# Designing a nanobody against the molybdopterin synthase sulfur carrier subunit

The target is the molybdopterin synthase sulfur carrier subunit from Pseudomonadota.

Target sequence: MLSLVYFAWVREAIGRDEERIERPAPGTTVAALIAALAARGGAYAEAFGQPDKLRAALDQRFVPLDSPIGEARELAIFPPVTGG

Starting nanobody, numbered sequentially rather than by an antibody scheme: EVQLVESGGGLVQPGGSLTLSCAASGFTLSGLEVAWYRQAPGKKRELVAGIFGKRRTMYMDSVKGRFTISRDNAKNSVYLQMNSLRAEDTAVYYCATEIELGGKEIAVWGQGTLVTVSS

Modelled complex:
């Protein structure tokens, strides 16, 4: 199982702090998983439909979205505090 | 006036330590998501560490294990403890958060504090 953790407006849009999902196939990137979540539609499509507005961390380490999820236990998805 | 003020930067030798402070005024920092960014000359600003939710902290890979972000709600402040400093940590460090004003999220940034790691 993989834990997804949401913060800031992502948490507010989804309506939950976290959820657990079945681990994706080996080699799946964070970006691919975000796209799969967006495909659920509704609030997920709105929150995850523009991945360039999102940041991610695997096991509390910031990672680029093209990073493989690998054996991480937790994926955090959140907006940048500000862009710049 | 809504403000974040960083302090604690300075010149330090490689292997040394510094503690940066980020104090908020004009609003309550407790419960907000707060991040530290840094920018070296000629480079893009990068996200260094963040404190999210109640106690969840996150770090860029190159600083995890060396830097620790924390908050002190009684002092309306967030801190970045930097240990085992390296030359590549030289940068201006900024703290930032978002607050809600009039139904809109507004970014609040500090002016930055310079950290120089050099012999």
């Amino acid at each position: 199982m993989l834990s997804l953790v949401y913060f800031a407006w992502v948490r507010e849009a989804i309506g939950r702090d976290e959820e657990r999902i079945e681990r994706p196939a080996p080699g799946t990137t964070v970006a691919a998983l975000i796209a799969a979540l967006a495909a659920r539609g509704g609030a997920y499509a709105e929150a995850f439909g523009q991945p360039d507005k999102l940041r991610a961390a695997l096991d509390q380490r910031f990672v680029p979205l093209d990073s493989p999820i690998g054996e991480a236990r937790e994926l955090a998805i959140f907006p940048p505090v500000t862009g710049g | 006036e809504v403000q974040l003020v960083e302090s604690g930067g300075g010149l330090v030798q490689p292997g040394g330590s510094l503690t940066l402070s980020c104090a908020a005024s004009g609003f309550t920092l407790s419960g907000l998501e707060v991040a530290w960014y840094r920018q070296a000359p000629g480079k893009k600003r990068e996200l260094v560490a963040g404190i999210f939710g109640k106690r969840r902290t996150m770090y860029m890979d190159s600083v995890k294990g060396r830097f620790t972000i924390s908050r002190d709600n009684a002092k309306n402040s967030v801190y970045l403890q930097m240990n085992s400093l390296r030359a590549e940590d030289t940068a201006v460090y900024y703290c930032a958060t978002e607050i809600e004003l009039g139904g809109k999220e507004i970014a609040v940034w500090g002016q930055g504090t310079l950290v120089t790691v050099s012999s």

Binding has not been measured here; every structure and outcome is a computational prediction.

## CDR1, CDR2 and nearby positions

The first design changes binder phenylalanine 52 to tryptophan and tyrosine 59 to isoleucine. Phe52 rests against target Phe7 and Phe78, while Tyr59 forms backbone-to-backbone hydrogen bonds with target Gln60 and Phe62. In silico, the design underperforms the parent (the best design so far, here the starting nanobody). No reliable complex is predicted, so contacts cannot explain the loss.

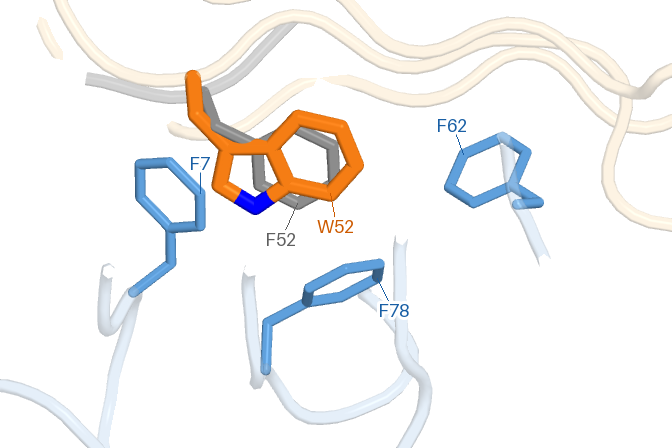
Phenylalanine 52 to tryptophan, with the old side chain gray, the new one orange, and target Phe7, Phe62 and Phe78 blue. In every panel, a dashed line is a polar contact in that particular model; the text follows the consensus of the predictions, so the two can differ.

Tyrosine 59 to isoleucine is next paired with glutamate 33 to tyrosine. In CDR1, Glu33 touches target Ala8 and hydrogen-bonds to its backbone. This pair also underperforms, and its placement is uncertain. Suspicion falls on the shared Ile59, whose branching could disturb the backbone pairing, but neither design isolates it.

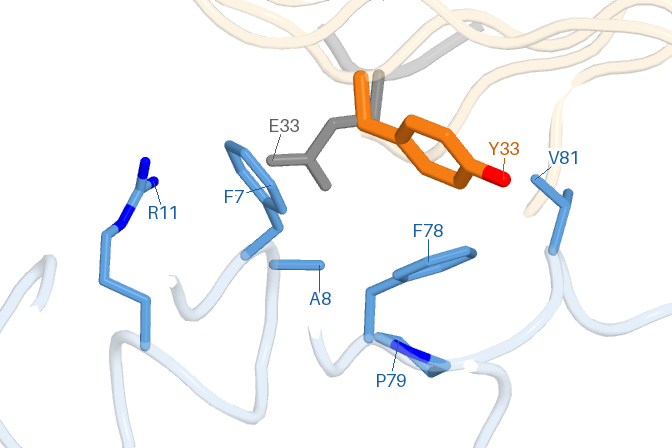
Glutamate 33 to tyrosine, with target Phe7, Ala8, Arg11, Phe78, Pro79 and Val81.

Now alanine 35 to glutamate, at a residue touching target Val81, accompanies phenylalanine 52 to tryptophan. The result is about level with the parent, which is kept. Glu35 hydrogen-bonds to the Val81 backbone, and Trp52 adds target Phe62 to its aromatic neighbours. Binder Trp109 reaches Val81 too, but binder Met58 loses target Phe78 and binder Ala107 loses target Thr82. Gains and losses may cancel.

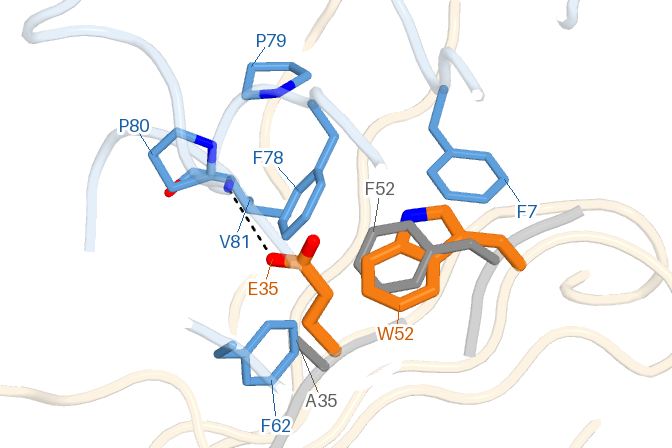
Phenylalanine 52 to tryptophan and alanine 35 to glutamate, with target Phe7, Phe62, Phe78 and Val81.

Another design changes glutamate 33 to arginine and threonine 97 to arginine. Glu33 bonds to target Ala8, whereas Thr97, in CDR3, only grazes target Val81 and Thr82. It underperforms in silico, with no dependable binding mode. Added positive charge near target Arg11 is one possible cause.

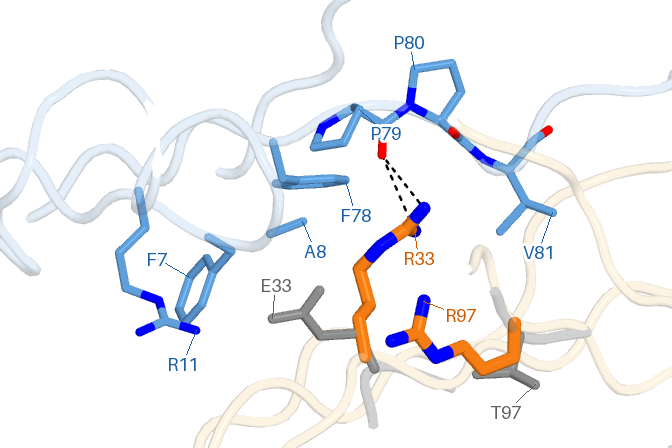
Glutamate 33 to arginine and threonine 97 to arginine, with target Phe7, Ala8, Arg11 and Val81.

Within CDR2, lysine 54 to aspartate comes with methionine 58 to phenylalanine. Lys54 has no lasting partner, but Met58 lies across target Phe7, Ala57, Gln60, Phe62, Ala76 and Phe78. The parent outperforms this design. Without a trustworthy structure, we cannot tell whether the charge reversal or the rigid ring is responsible.

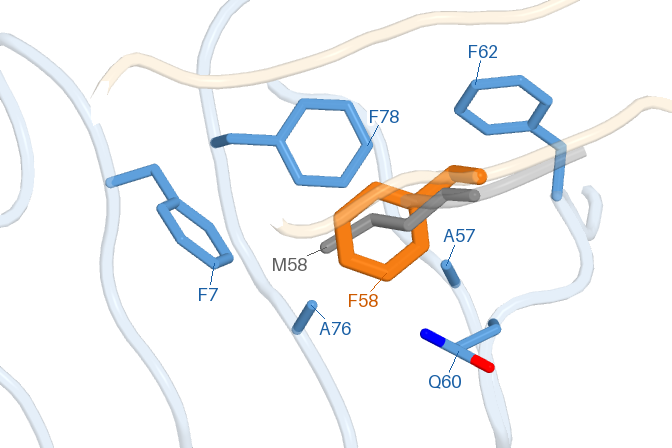
Methionine 58 to phenylalanine, with target Phe7, Ala57, Gln60, Phe62, Ala76 and Phe78.

Phenylalanine 52 to tryptophan returns alongside threonine 57 to isoleucine. Phe52 meets the target's aromatic rings, and the Thr57 backbone hydrogen-bonds to target Gln60. The combination underperforms, and its geometry is unresolved. Since Trp52 is tolerated alongside Glu35, its effect may depend on its partner, or Ile57 may carry the cost.

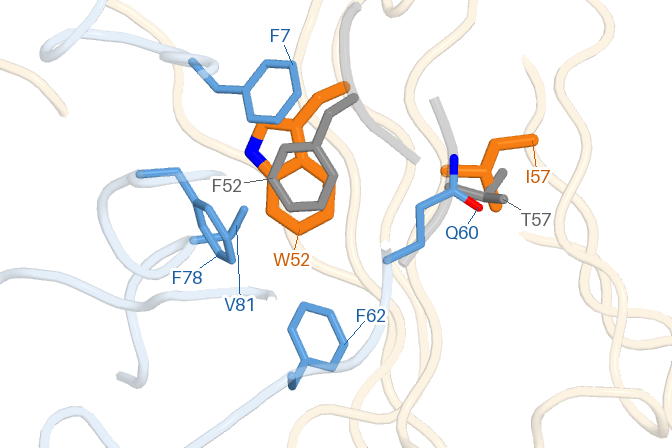
Phenylalanine 52 to tryptophan and threonine 57 to isoleucine, with target Phe7, Gln60, Phe62 and Phe78.

In CDR1, serine 30 to arginine joins glutamate 33 to aspartate. Of the old residues, only Glu33 has a steady contact, at target Ala8. Performance in silico is essentially unchanged, and the parent stays. Arg30 finds no stable partner, while the shorter Asp33 trades Ala8 for target Val81. The Ala8 hydrogen bond therefore seems dispensable.

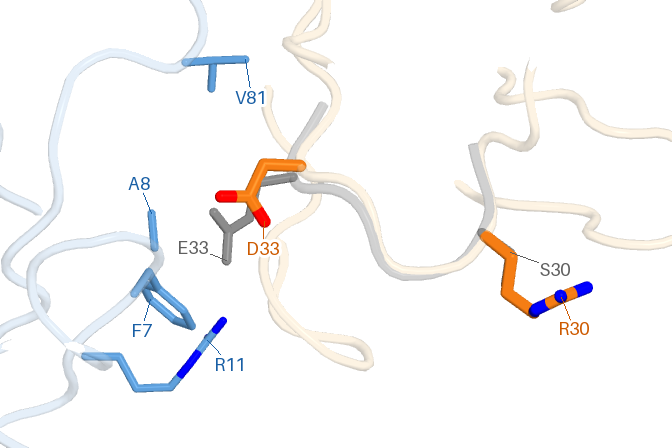
Glutamate 33 to aspartate and serine 30 to arginine, with target Phe7, Ala8, Arg11 and Val81.

## The target's aromatic face and C-terminal tail

The next replacements are phenylalanine 52 to serine and glutamate 98 to tryptophan. Phe52 covers target Phe7 and Phe78, and Glu98, in CDR3, leans on Val81 and Thr82 of the target's tail. This design underperforms by a wide margin and cannot be placed with confidence. Lost aromatic packing, crowding at the tail, or both could account for it.

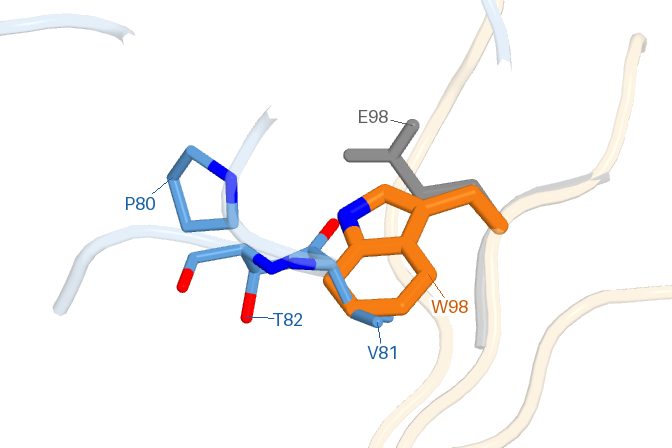
Glutamate 98 to tryptophan, overlaid on the parent's pose, with target Pro80, Val81 and Thr82.

Phenylalanine 52 to valine alters the same aromatic contact, this time with glutamate 105 to phenylalanine, at a site with no regular target partner. Again the design underperforms. Its contacts are uncertain, though valine is plausibly too short to span target Phe7 and Phe78.

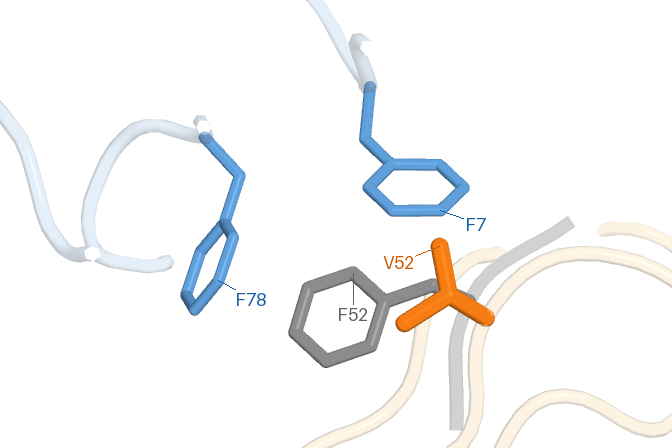
Phenylalanine 52 to valine, with target Phe7 and Phe78.

Consider glutamate 33 to alanine with tyrosine 59 to glutamate. The old residues hydrogen-bond to target Ala8 and to target Gln60 and Phe62, respectively. In silico the parent outperforms this pair, which yields no convincing complex. Backbone bonds need no particular side chain, yet every design that removes the ring at binder position 59 has fared worse, hinting that it supports the local structure.

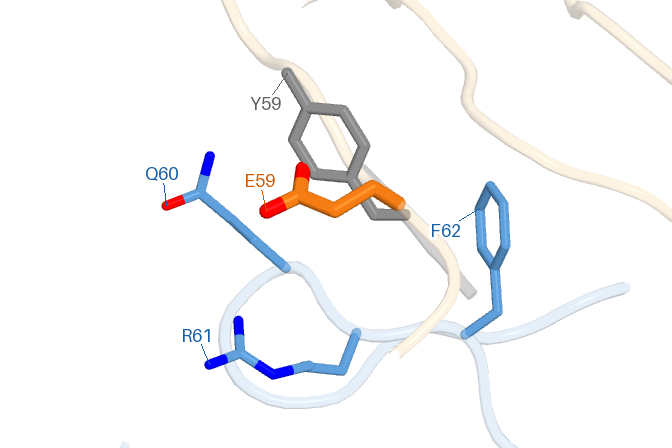
Tyrosine 59 to glutamate, with target Gln60, Arg61 and Phe62.

In CDR3, alanine 96 to tyrosine is combined with glutamate 98 to leucine. Ala96 just brushes target Val81, and Glu98 contacts both Val81 and Thr82. The design underperforms, leaving no credible arrangement to inspect. There may be too little room for a tyrosine beside the tail.

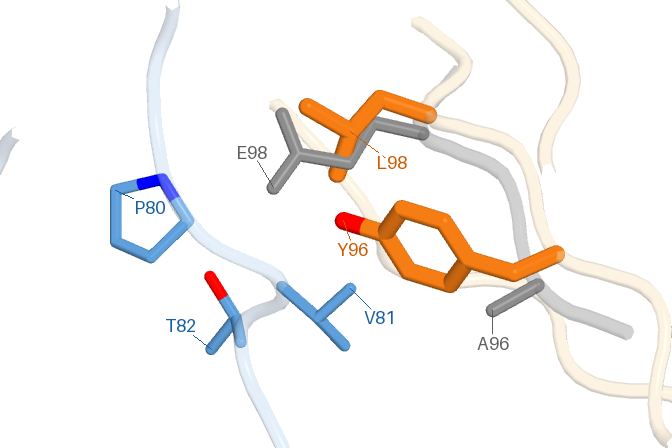
Glutamate 98 to leucine and alanine 96 to tyrosine, with target Pro80, Val81 and Thr82.

Glutamate 98 to valine and alanine 107 to leucine alter residues that both touch target Thr82. Together they underperform in silico. The predicted placement is unreliable, but the result suggests that extra hydrophobic surface alone does not suit this stretch of the tail.

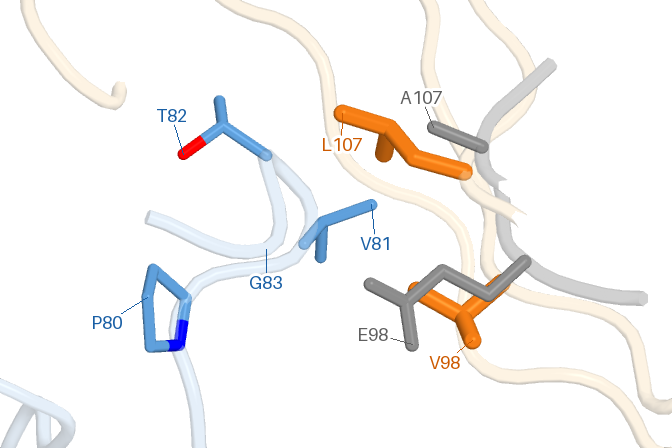
Glutamate 98 to valine and alanine 107 to leucine, with target Pro80 through Gly83.

Next come glutamate 33 to isoleucine, at the contact with target Ala8, and threonine 97 to methionine, at the fringe of target Val81 and Thr82. The design roughly matches the parent and is not carried forward. Ile33 settles against Val81, Met97 makes no persistent contact, and binder Phe52 gains target Phe62. New packing may offset the lost Ala8 bond.

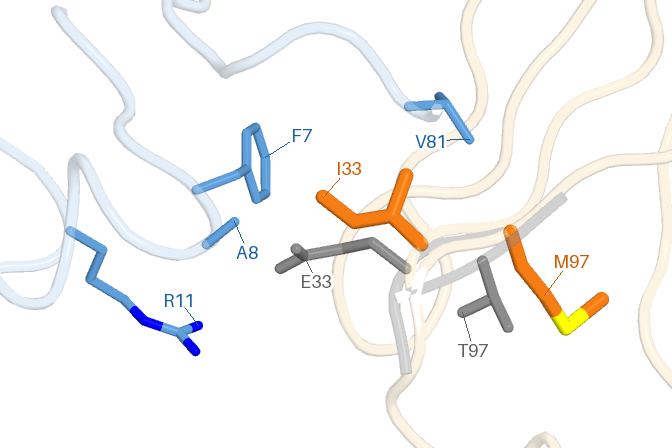
Glutamate 33 to isoleucine and threonine 97 to methionine, with target Phe7, Ala8, Arg11 and Val81.

Still on the starting nanobody, glutamate 98 to asparagine is paired with alanine 107 to glycine. Both old side chains touch target Thr82, and Glu98 also meets Val81. This design outperforms the parent by a wide margin in silico and becomes the new parent.

Asn98 hydrogen-bonds to the backbone of target Pro80 and Thr82 and to the Thr82 side chain, while staying against Val81. The Gly107 backbone also bonds to Thr82. In the binder's framework, Tyr37 now reaches target Val81 and Arg45 bonds to the backbone of target Gly84, although binder Ala35, Met58 and Lys64 each give up some packing. An amide both donates and accepts hydrogen bonds, which probably suits the exposed backbone, and glycine may let the tail approach more closely. The two contributions cannot be separated.

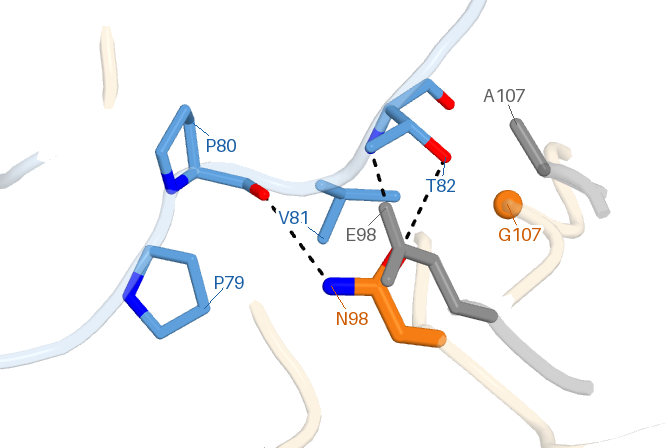
Glutamate 98 to asparagine and alanine 107 to glycine, with target Pro79 through Thr82.

On this parent, the replacements are glutamate 33 to isoleucine and glycine 107 to leucine. Glu33 now touches target Phe7 and Ala8 and forms a salt bridge with target Arg11; Gly107 bonds to target Thr82. The design underperforms heavily. Ile33 contacts target Phe7 and Val81 without the salt bridge, and Leu107 touches Thr82 without the hydrogen bond. Binder Tyr37 and Arg45 also lose their bonds to the tail, despite new packing elsewhere. Since Ile33 is tolerated in an earlier design, bulk at 107 is the likelier cause, though the salt bridge may matter too.

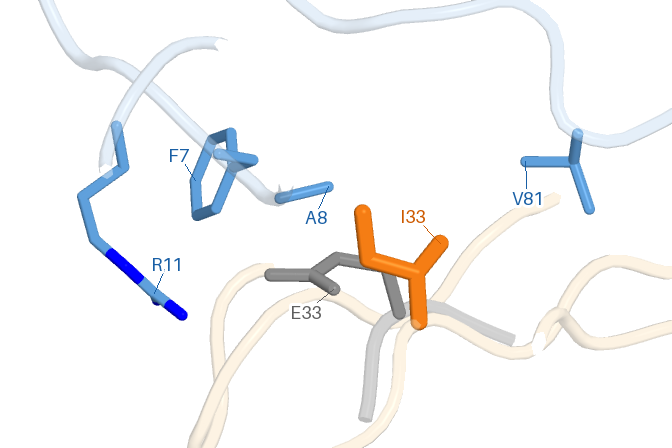
Glutamate 33 to isoleucine, with target Phe7, Ala8, Arg11 and Val81.

## CDR2 and the patch around target Gln60

Methionine 58 to phenylalanine now comes with tyrosine 59 to tryptophan. Met58 sits against target Phe7, Ala57, Gln60, Phe62 and Ala76, and Tyr59 pairs with the backbone of Gln60 and Phe62. In silico the design outperforms the parent, and both replacements are carried forward.

Phe58 keeps the same neighbours, Trp59 retains the backbone bonds and adds packing against Gln60, and binder Arg56 gains a salt bridge with target Glu18. Larger aromatic surfaces may fit this patch more snugly. However, Phe58 also appears in the underperforming design with Asp54, so it cannot be credited alone.

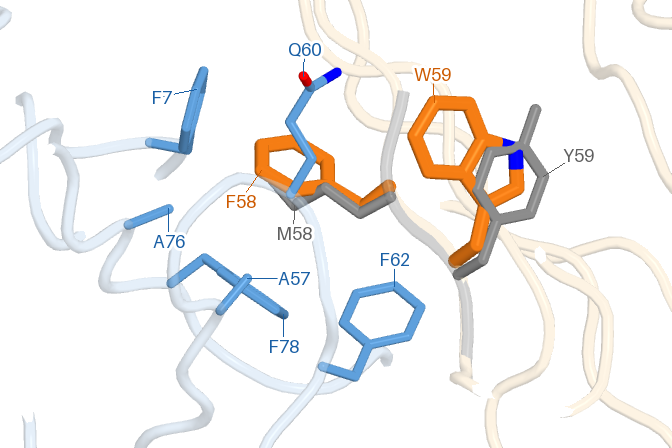
Methionine 58 to phenylalanine and tyrosine 59 to tryptophan, with target Phe7, Gln60, Phe62 and Ala76.

The following design changes phenylalanine 58 to aspartate and glutamate 105 to lysine. Phe58 occupies the patch just described, while Glu105 only skims target Trp9 and Thr82. It underperforms severely, and the prediction settles on no clear complex. The likeliest reason is the cost of burying a charge against a largely nonpolar surface, although Lys105 may contribute.

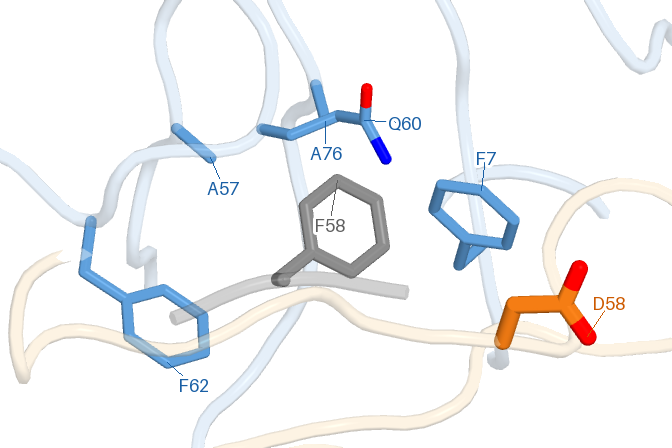
Phenylalanine 58 to aspartate, overlaid on the parent's pose, with target Phe7, Ala57, Gln60, Phe62 and Ala76.

Glutamate 33 to isoleucine, at the salt bridge with target Arg11, is then combined with phenylalanine 58 to proline, in that same patch. The parent far outperforms this design. Ile33 touches only target Phe7, and Pro58 only target Gln60 and Phe62. Binder Arg45 and Gly107 lose their hydrogen bonds to the tail. Proline covers less surface and may distort the strand, perhaps shifting the whole interface.

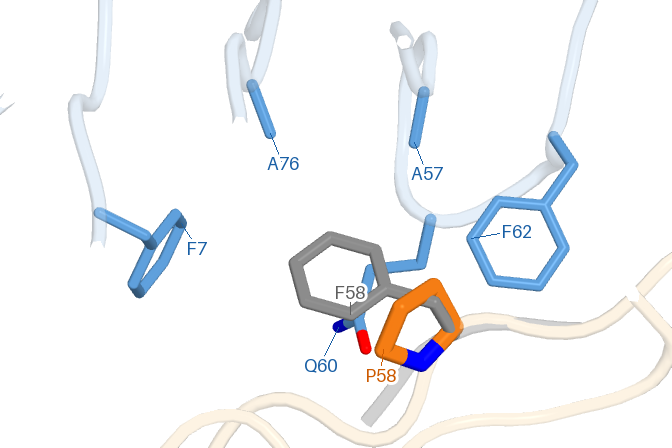
Phenylalanine 58 to proline, with target Phe7, Ala57, Gln60, Phe62 and Ala76.

## The whole interface

The best design carries Phe58, Trp59, Asn98 and Gly107. It far outperforms the starting nanobody in silico, and its interface is predicted with confidence.

Final sequence: EVQLVESGGGLVQPGGSLTLSCAASGFTLSGLEVAWYRQAPGKKRELVAGIFGKRRTFWMDSVKGRFTISRDNAKNSVYLQMNSLRAEDTAVYYCATNIELGGKEIGVWGQGTLVTVSS

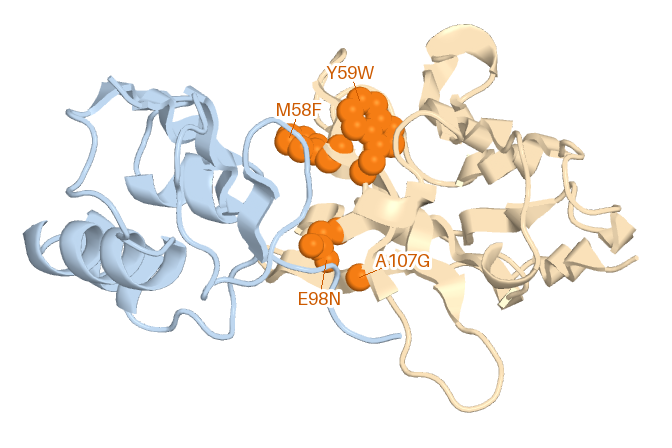
The final complex, with the target pale blue, the binder pale orange and side chains that differ from the start as orange spheres.

On the target face around Phe7, Phe62 and Phe78, the predictions favor large nonpolar side chains: a ring at binder position 52, and phenylalanine at 58 together with tryptophan at 59. Backbone hydrogen bonds from binder positions 57 and 59 align this region. Salt bridges flank it, from binder Arg56 to target Glu18 and Glu74, and from binder Glu33 to target Arg11.

At the target's tail, they favor hydrogen bonding and room to approach: a short amide at binder position 98 together with glycine at 107, supported by framework Tyr37, Arg45 and Trp109.

Because the replacements come in pairs, the cautions are inferences. The predictions disfavor designs with hydrophobic residues at binder position 98, bulk at 96 or 107, small side chains at 52, aspartate or proline at 58, or no ring at 59.